# A nanobody against a Bacillota cupin

The target was a cupin from Bacillota, possibly a single domain of a larger protein, and the binder was a 123-residue nanobody.

Target sequence: MKFFRFSKDTGQSVERYESRSVIYSRIAQTFTPARIGFMYVEPEGIIGIHEAPTPQLFLVVQGEGWIRRQSNAKVVITTGEGVFFDKGELHESGSVLGMTCIIVQSDEFNSQIIVL

Starting nanobody: QVQLVETGGGLVQAGGSLRLSCVASGGVSGILSMGWFRQAPGKERDFVAGIRWSDGSTYYQDSVKGRFTISRDNAKNTVYLQMNSLKPEDTAVYYCKASLATGGPLAGLEEVWGRGTLVTVSS

The two are predicted to dock like this:
Amino acid sequence: MKFFRFSKDTGQSVERYESRSVIYSRIAQTFTPARIGFMYVEPEGIIGIHEAPTPQLFLVVQGEGWIRRQSNAKVVITTGEGVFFDKGELHESGSVLGMTCIIVQSDEFNSQIIVL
Amino acid sequence: QVQLVETGGGLVQAGGSLRLSCVASGGVSGILSMGWFRQAPGKERDFVAGIRWSDGSTYYQDSVKGRFTISRDNAKNTVYLQMNSLKPEDTAVYYCKASLATGGPLAGLEEVWGRGTLVTVSS
Repeated sequence: MKFFRFSKDTGQSVERYESRSVIYSRIAQTFTPARIGFMYVEPEGIIGIHEAPTPQLFLVVQGEGWIRRQSNAKVVITTGEGVFFDKGELHESGSVLGMTCIIVQSDEFNSQIIVL
Repeated sequence: QVQLVETGGGLVQAGGSLRLSCVASGGVSGILSMGWFRQAPGKERDFVAGIRWSDGSTYYQDSVKGRFTISRDNAKNTVYLQMNSLKPEDTAVYYCKASLATGGPLAGLEEVWGRGTLVTVSS
């Protein structure tokens, strides 16, 4: 799994269309159909350990939580951070006080992710 | 090395009020959240209320909304639980919990529990 940031400091100013005070942070590009969903993790919520069924982006857009591989220590993940899982990677996630995540699944990504 | 100490538990009649306190000590840094759980006899430990340290947002179990209020004093690393309109079903050992980020980017999560304080609500 690869941890990365997409927070404002990783982005670039948008000058096109007479835009002002706009920053765009590019994450990834898909080359096959994508499935996109929101995941709302409530306080003490856990997404139980499982294999990623496809290559997958896990993007924290609100709150904070944790990610771990099987039996490993939990790693904190916060707003503006994400994780990329290869197909078949075992992982578990959760949040103490809740978080909102965007999940993007596709068979093929252009991996220009800035790794932490 | 972080330690949590709860105070304020006791015996109270139904309809009464209690205020719990939890002080975090021992080189406290990187607090992500603090909150309260409770465990009634023969039951699992359940979430009651929590406060996010970065912005003070509060979260409550549905059964305590409107009756309990969580608050904090950042300078003292202390969280409070004001419990009003107490019911016999609120009888439990109340535990303080803190979650902390250890280190910089890719920080580990550390979870610390207090020893608990007994709250008994009689009819």

The site combined hydrophobic target residues, including F3, P43, W66, V76 and L97, with the charged E44, E64 and K74. Both chains are numbered sequentially, without an antibody numbering scheme. All structures and outcomes were computed, and none was confirmed by experiment. Each step mutated the incumbent, the best nanobody up to that point, and was compared with it.

## CDR3 position 105

Binding to the target after P105F was predicted to improve. The proline had made no steady contact, whereas the phenylalanine packed against target F3, F4, R5, E81 and L116. Its broad ring probably helped by covering surface the proline had left unused. Binder A101 also gained contact with target V76, while binder L106 lost target L116. This variant became the incumbent.

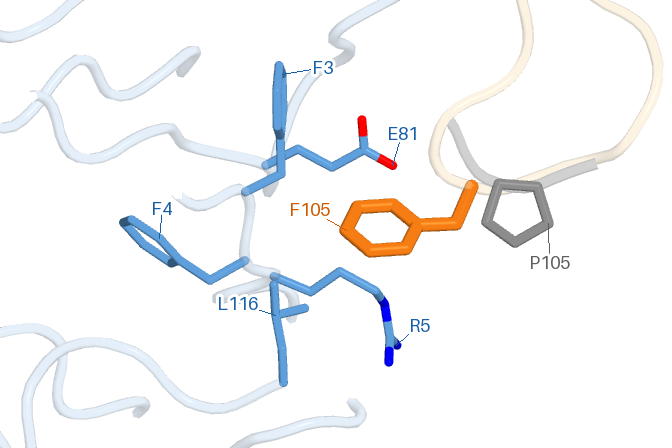
P105F beside target F3, F4, R5, E81 and L116, with the old side chain gray, the new one orange and target residues blue. Here and below, any dashes link polar atoms that lie close in one sampled model; the description keeps to bonds found in a majority of the models.

## Contacts with target E64, E44 and V76

The R52Y variant lost much of the incumbent's predicted binding strength. In CDR2, R52 had formed a salt bridge with target E64 and a hydrogen bond to the backbone of target G98. Tyrosine cannot supply that positive charge, a plausible cause, although the variant could not be placed reliably on the target.

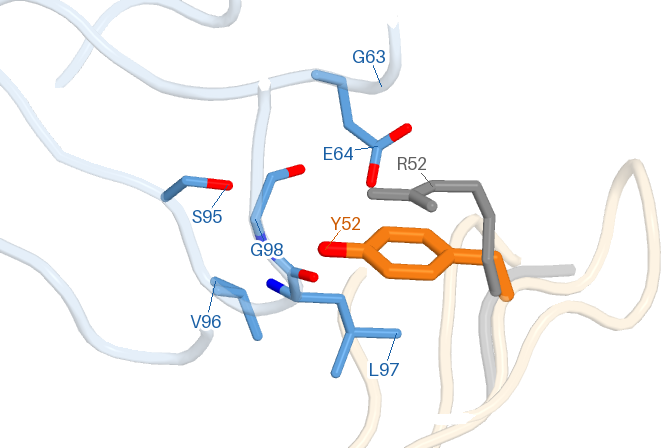
R52Y, overlaid on the earlier design's pose, near target E64, L97 and G98.

R52Y+L109D also brought a large loss in predicted affinity, again without a trustworthy pose. In CDR3, L109 had rested on target W66, K74 and V76, with a backbone hydrogen bond to K74. Aspartate seemed a poor match for that largely nonpolar patch, but R52Y alone could have accounted for the result.

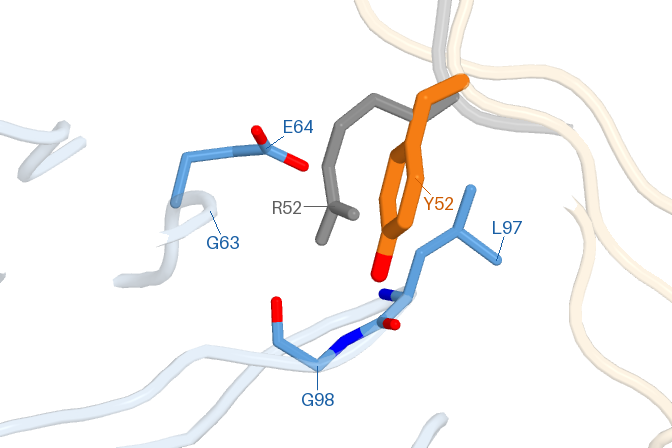
R52Y from the double mutant, overlaid on the earlier design's pose, near target E64 and G98.

K97G was predicted to weaken binding greatly, and it left the binding mode uncertain. Glycine removed the CDR3 lysine's salt bridge with target E44 and may also have loosened the base of the loop.

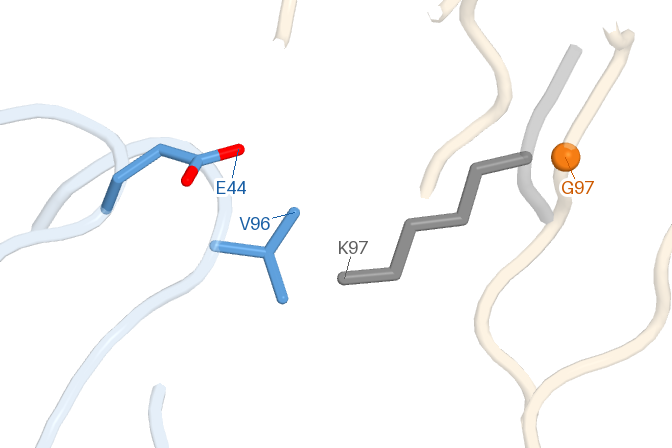
K97G beside target E44 and V96.

L32F+L109F likely made a far looser binder than the incumbent, with no convincing modelled pose. Both leucines, one in CDR1 and one in CDR3, had touched target V76. Larger, stiffer rings may have crowded that area, though neither mutation was tested alone.

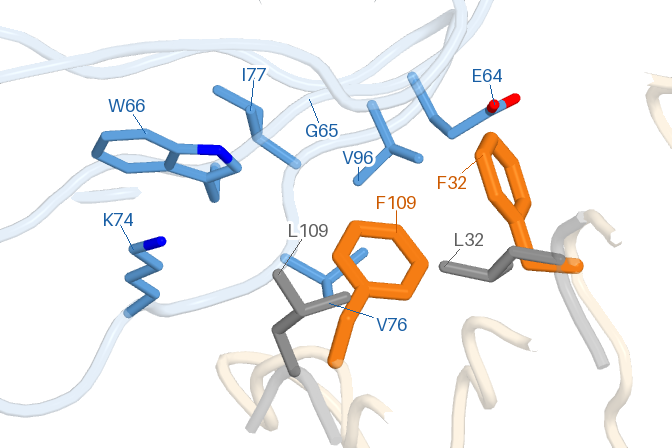
L32F+L109F, overlaid on the earlier design's pose, around target E64, W66, K74 and V76.

## The target's A73–V76 stretch

Predicted binding after G108I improved greatly. The CDR3 glycine had only grazed target K74 and V76, while isoleucine packed against target A73 and V75. The branched hydrophobic side chain probably filled vacant space and may have steadied the neighboring backbone hydrogen bonds. G108I joined P105F in the incumbent.

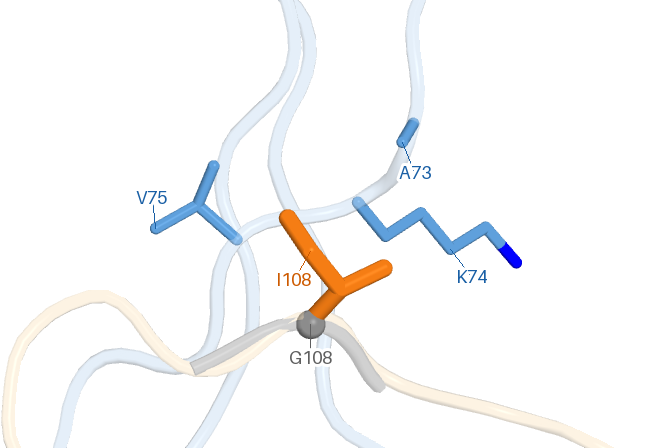
G108I beside target A73, K74 and V75.

## The face around target P43, E44 and L97

The Y59F variant kept about the same predicted strength as the incumbent. Either ring at this CDR2 position lay against target P43 and L97, suggesting that the hydroxyl added little. The tyrosine was retained.

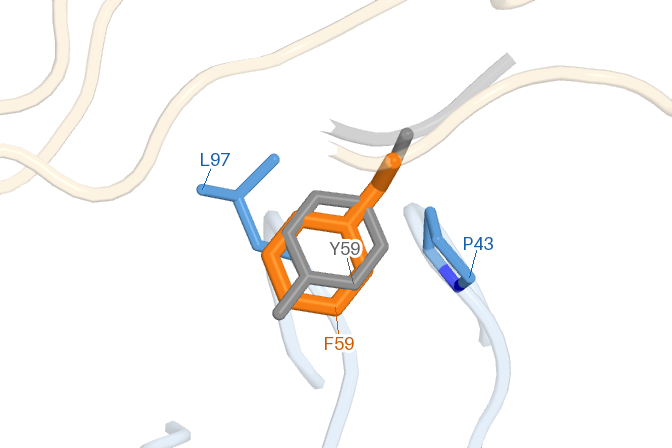
Y59F beside target P43 and L97.

S33R+K97D produced a large drop in predicted affinity. In CDR1, the arginine kept the serine's contact with target L97 and reached target V96. However, binder D97 made no steady contact, and framework F47 lost target P43. Replacing the lysine's bridge to target E44 with a like charge was a likely cause, consistent with K97G, though S33R may have contributed.

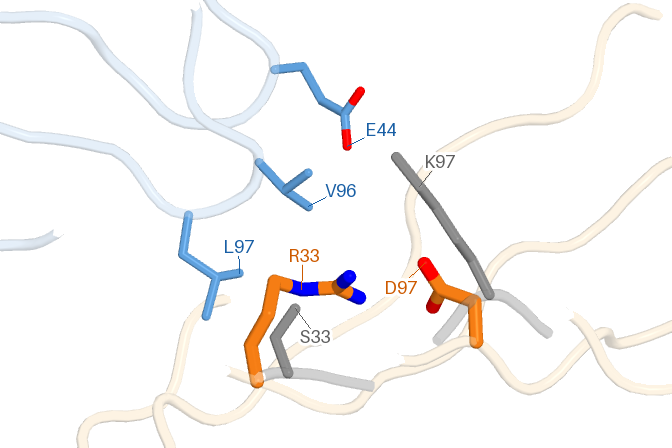
S33R+K97D beside target E44, V96 and L97.

## CDR3 along target F3, W66 and V96

L106M left predicted binding essentially unchanged. Leucine had touched target F3 and V75, and methionine kept only F3. The V75 contact therefore seemed dispensable here, and the incumbent stood.

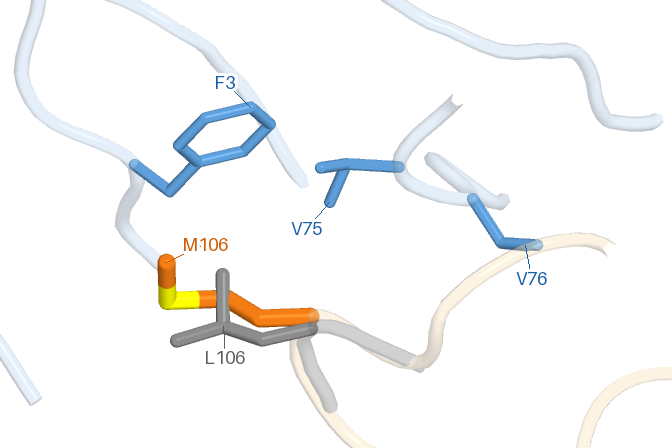
L106M beside target F3, V75 and V76.

S99E+L109I was expected to make a looser binder than the incumbent. Glutamate packed on target V96, which serine had only brushed. Isoleucine kept target W66, V76 and the backbone bond to K74, but lost its packing against K74. The bridge from binder K97 to target E44 also disappeared, perhaps disturbed by the new acid nearby. Either mutation could have been responsible.

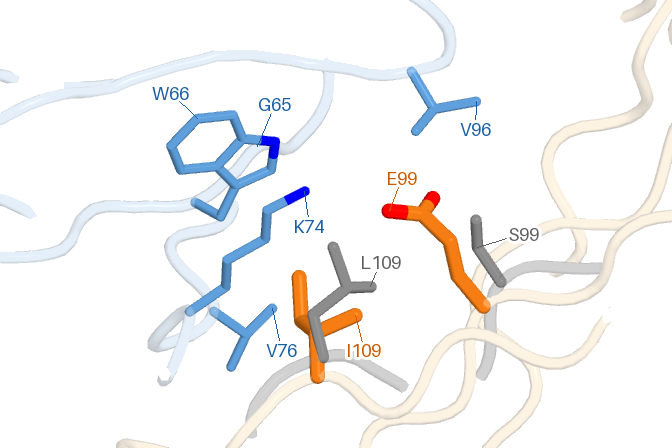
S99E+L109I beside target W66, K74, V76 and V96.

Binding after F105I+L109M was predicted to decline. Isoleucine had no lasting contact where the ring had covered target F3, F4, R5 and E81. Methionine kept target W66 and K74 but traded V76 for V96. Binder A107 gained packing on target V76, and binder E111 lost its salt bridge to target K74. Losing the ring was a plausible cause, given the gain from P105F, but its effect was not isolated.

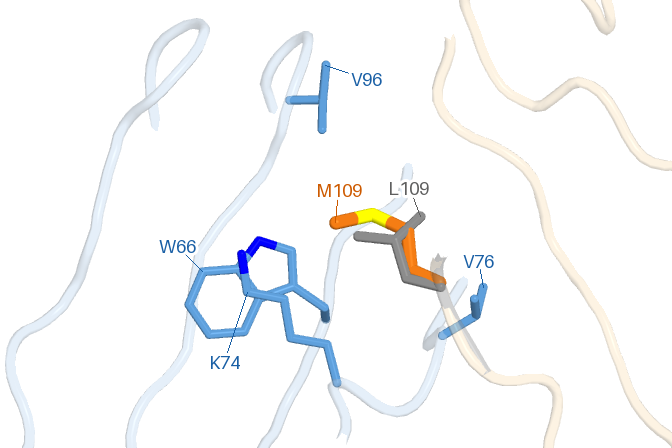
L109M from the double mutant, beside target W66, K74, V76 and V96.

## Around target E64 and V96

The L32R+S99A variant gained predicted strength over the incumbent. Position 32 gave up target V76 for packing and a salt bridge with target E64, and alanine settled against target V96 more closely than serine had. Meanwhile, binder R52 lost its bridge to E64 and its hydrogen bond to target G98, and binder E111 came close to the like-charged target E44. The new arginine apparently took over as the partner of E64, though the gain belonged to the pair. Both mutations were carried forward.

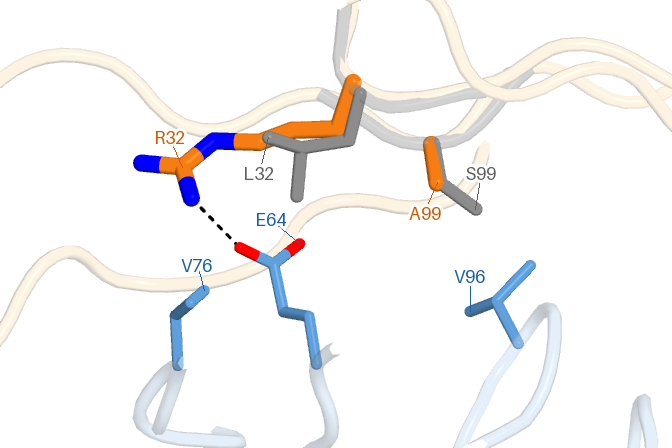
L32R+S99A beside target E64, V76 and V96.

S33Y+E111R caused a steep loss in predicted affinity and gave no dependable pose. The small serine had sat against target L97, where tyrosine may not have fitted. Arginine at 111 would have removed the like-charge pairing with target E44, but also replaced the bridge to target K74 with possible repulsion.

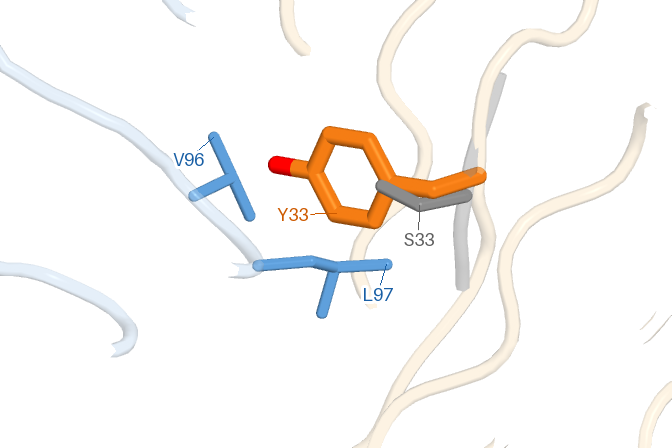
S33Y from the double mutant, beside target V96 and L97.

G50L+A99L was predicted to weaken binding severely, leaving the pose unresolved. G50 in CDR2 had just skimmed target L97, and binder A99 had packed on target V96. One or both leucines may have been too bulky for this part of the interface.

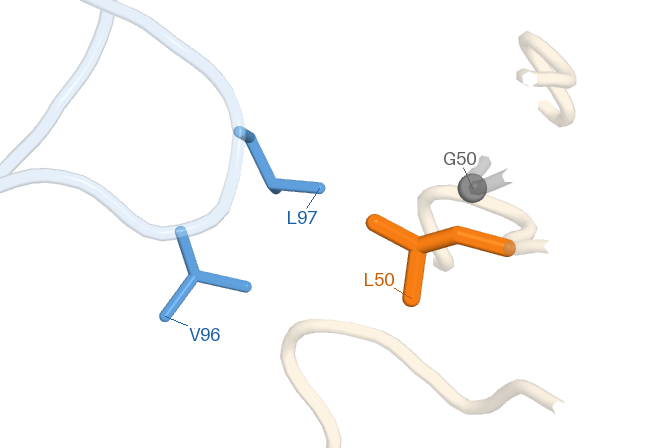
G50L from the double mutant, beside target V96 and L97.

R32A likely made a looser binder than the modelled incumbent. Alanine scarcely reached target E64 and could not form the salt bridge. Binder Y59 also lost target P43, while binder A107 gained packing on target V76. This single mutation supported a real role for the arginine in the model, so R32 stayed.

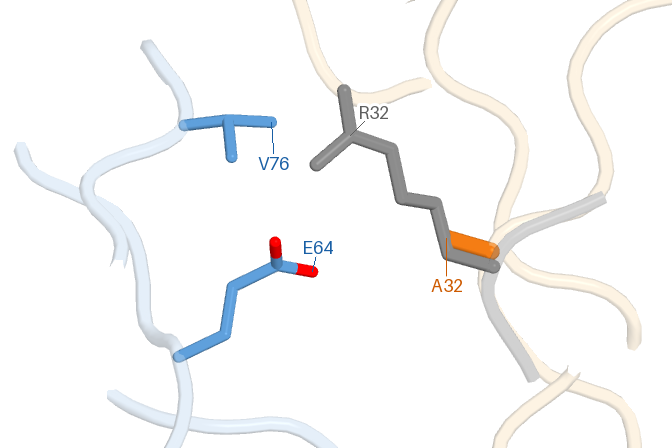
R32A beside target E64 and V76.

## CDR3 position 106

Predicted binding after L106K was about the same. Lysine touched target F3 and V75 just as leucine had, presumably through its hydrocarbon stem, with the charge free to face solvent. The leucine was kept.

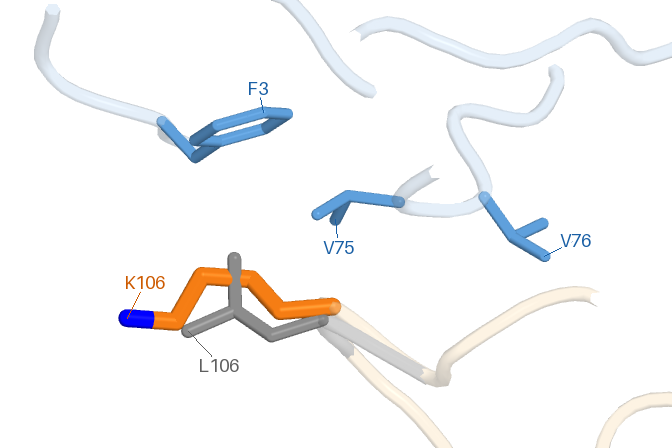
L106K beside target F3, V75 and V76.

## The resulting interface

The best design carried L32R+S99A+P105F+G108I. It was predicted to bind far better than the starting nanobody, with a confidently modelled interface.

Final nanobody: QVQLVETGGGLVQAGGSLRLSCVASGGVSGIRSMGWFRQAPGKERDFVAGIRWSDGSTYYQDSVKGRFTISRDNAKNTVYLQMNSLKPEDTAVYYCKAALATGGFLAILEEVWGRGTLVTVSS

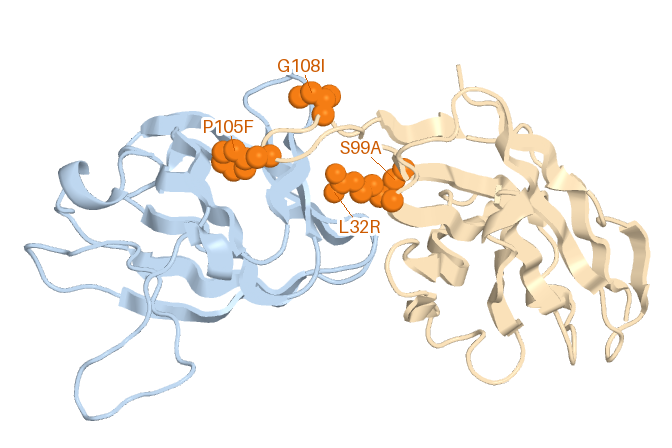
The final complex, with the target pale blue, the binder pale orange and side chains that differ from the start as orange spheres.

The predictions favored hydrophobic coverage from CDR3: an aromatic ring at 105 over target F3, F4, R5 and E81, and isoleucine at 108 against target A73 and V75. They also favored positive partners for the target's acids, with binder K97 at E44 and binder R32 at E64. Binder R52 had been sensitive to mutation while it held E64, and it was not retested afterwards.

Leucine at 109, against target W66, K74 and V76, and glutamate at 111, paired with target K74, looked safest left alone, although they were only changed alongside other positions. Position 59 accepted either tyrosine or phenylalanine against target P43 and L97, and 106 accepted leucine, methionine or lysine. The predictions argued against removing the salt bridges to target E44 and E64 and, less certainly, against larger side chains at binder positions 33, 50 and 99, facing target V96 and L97.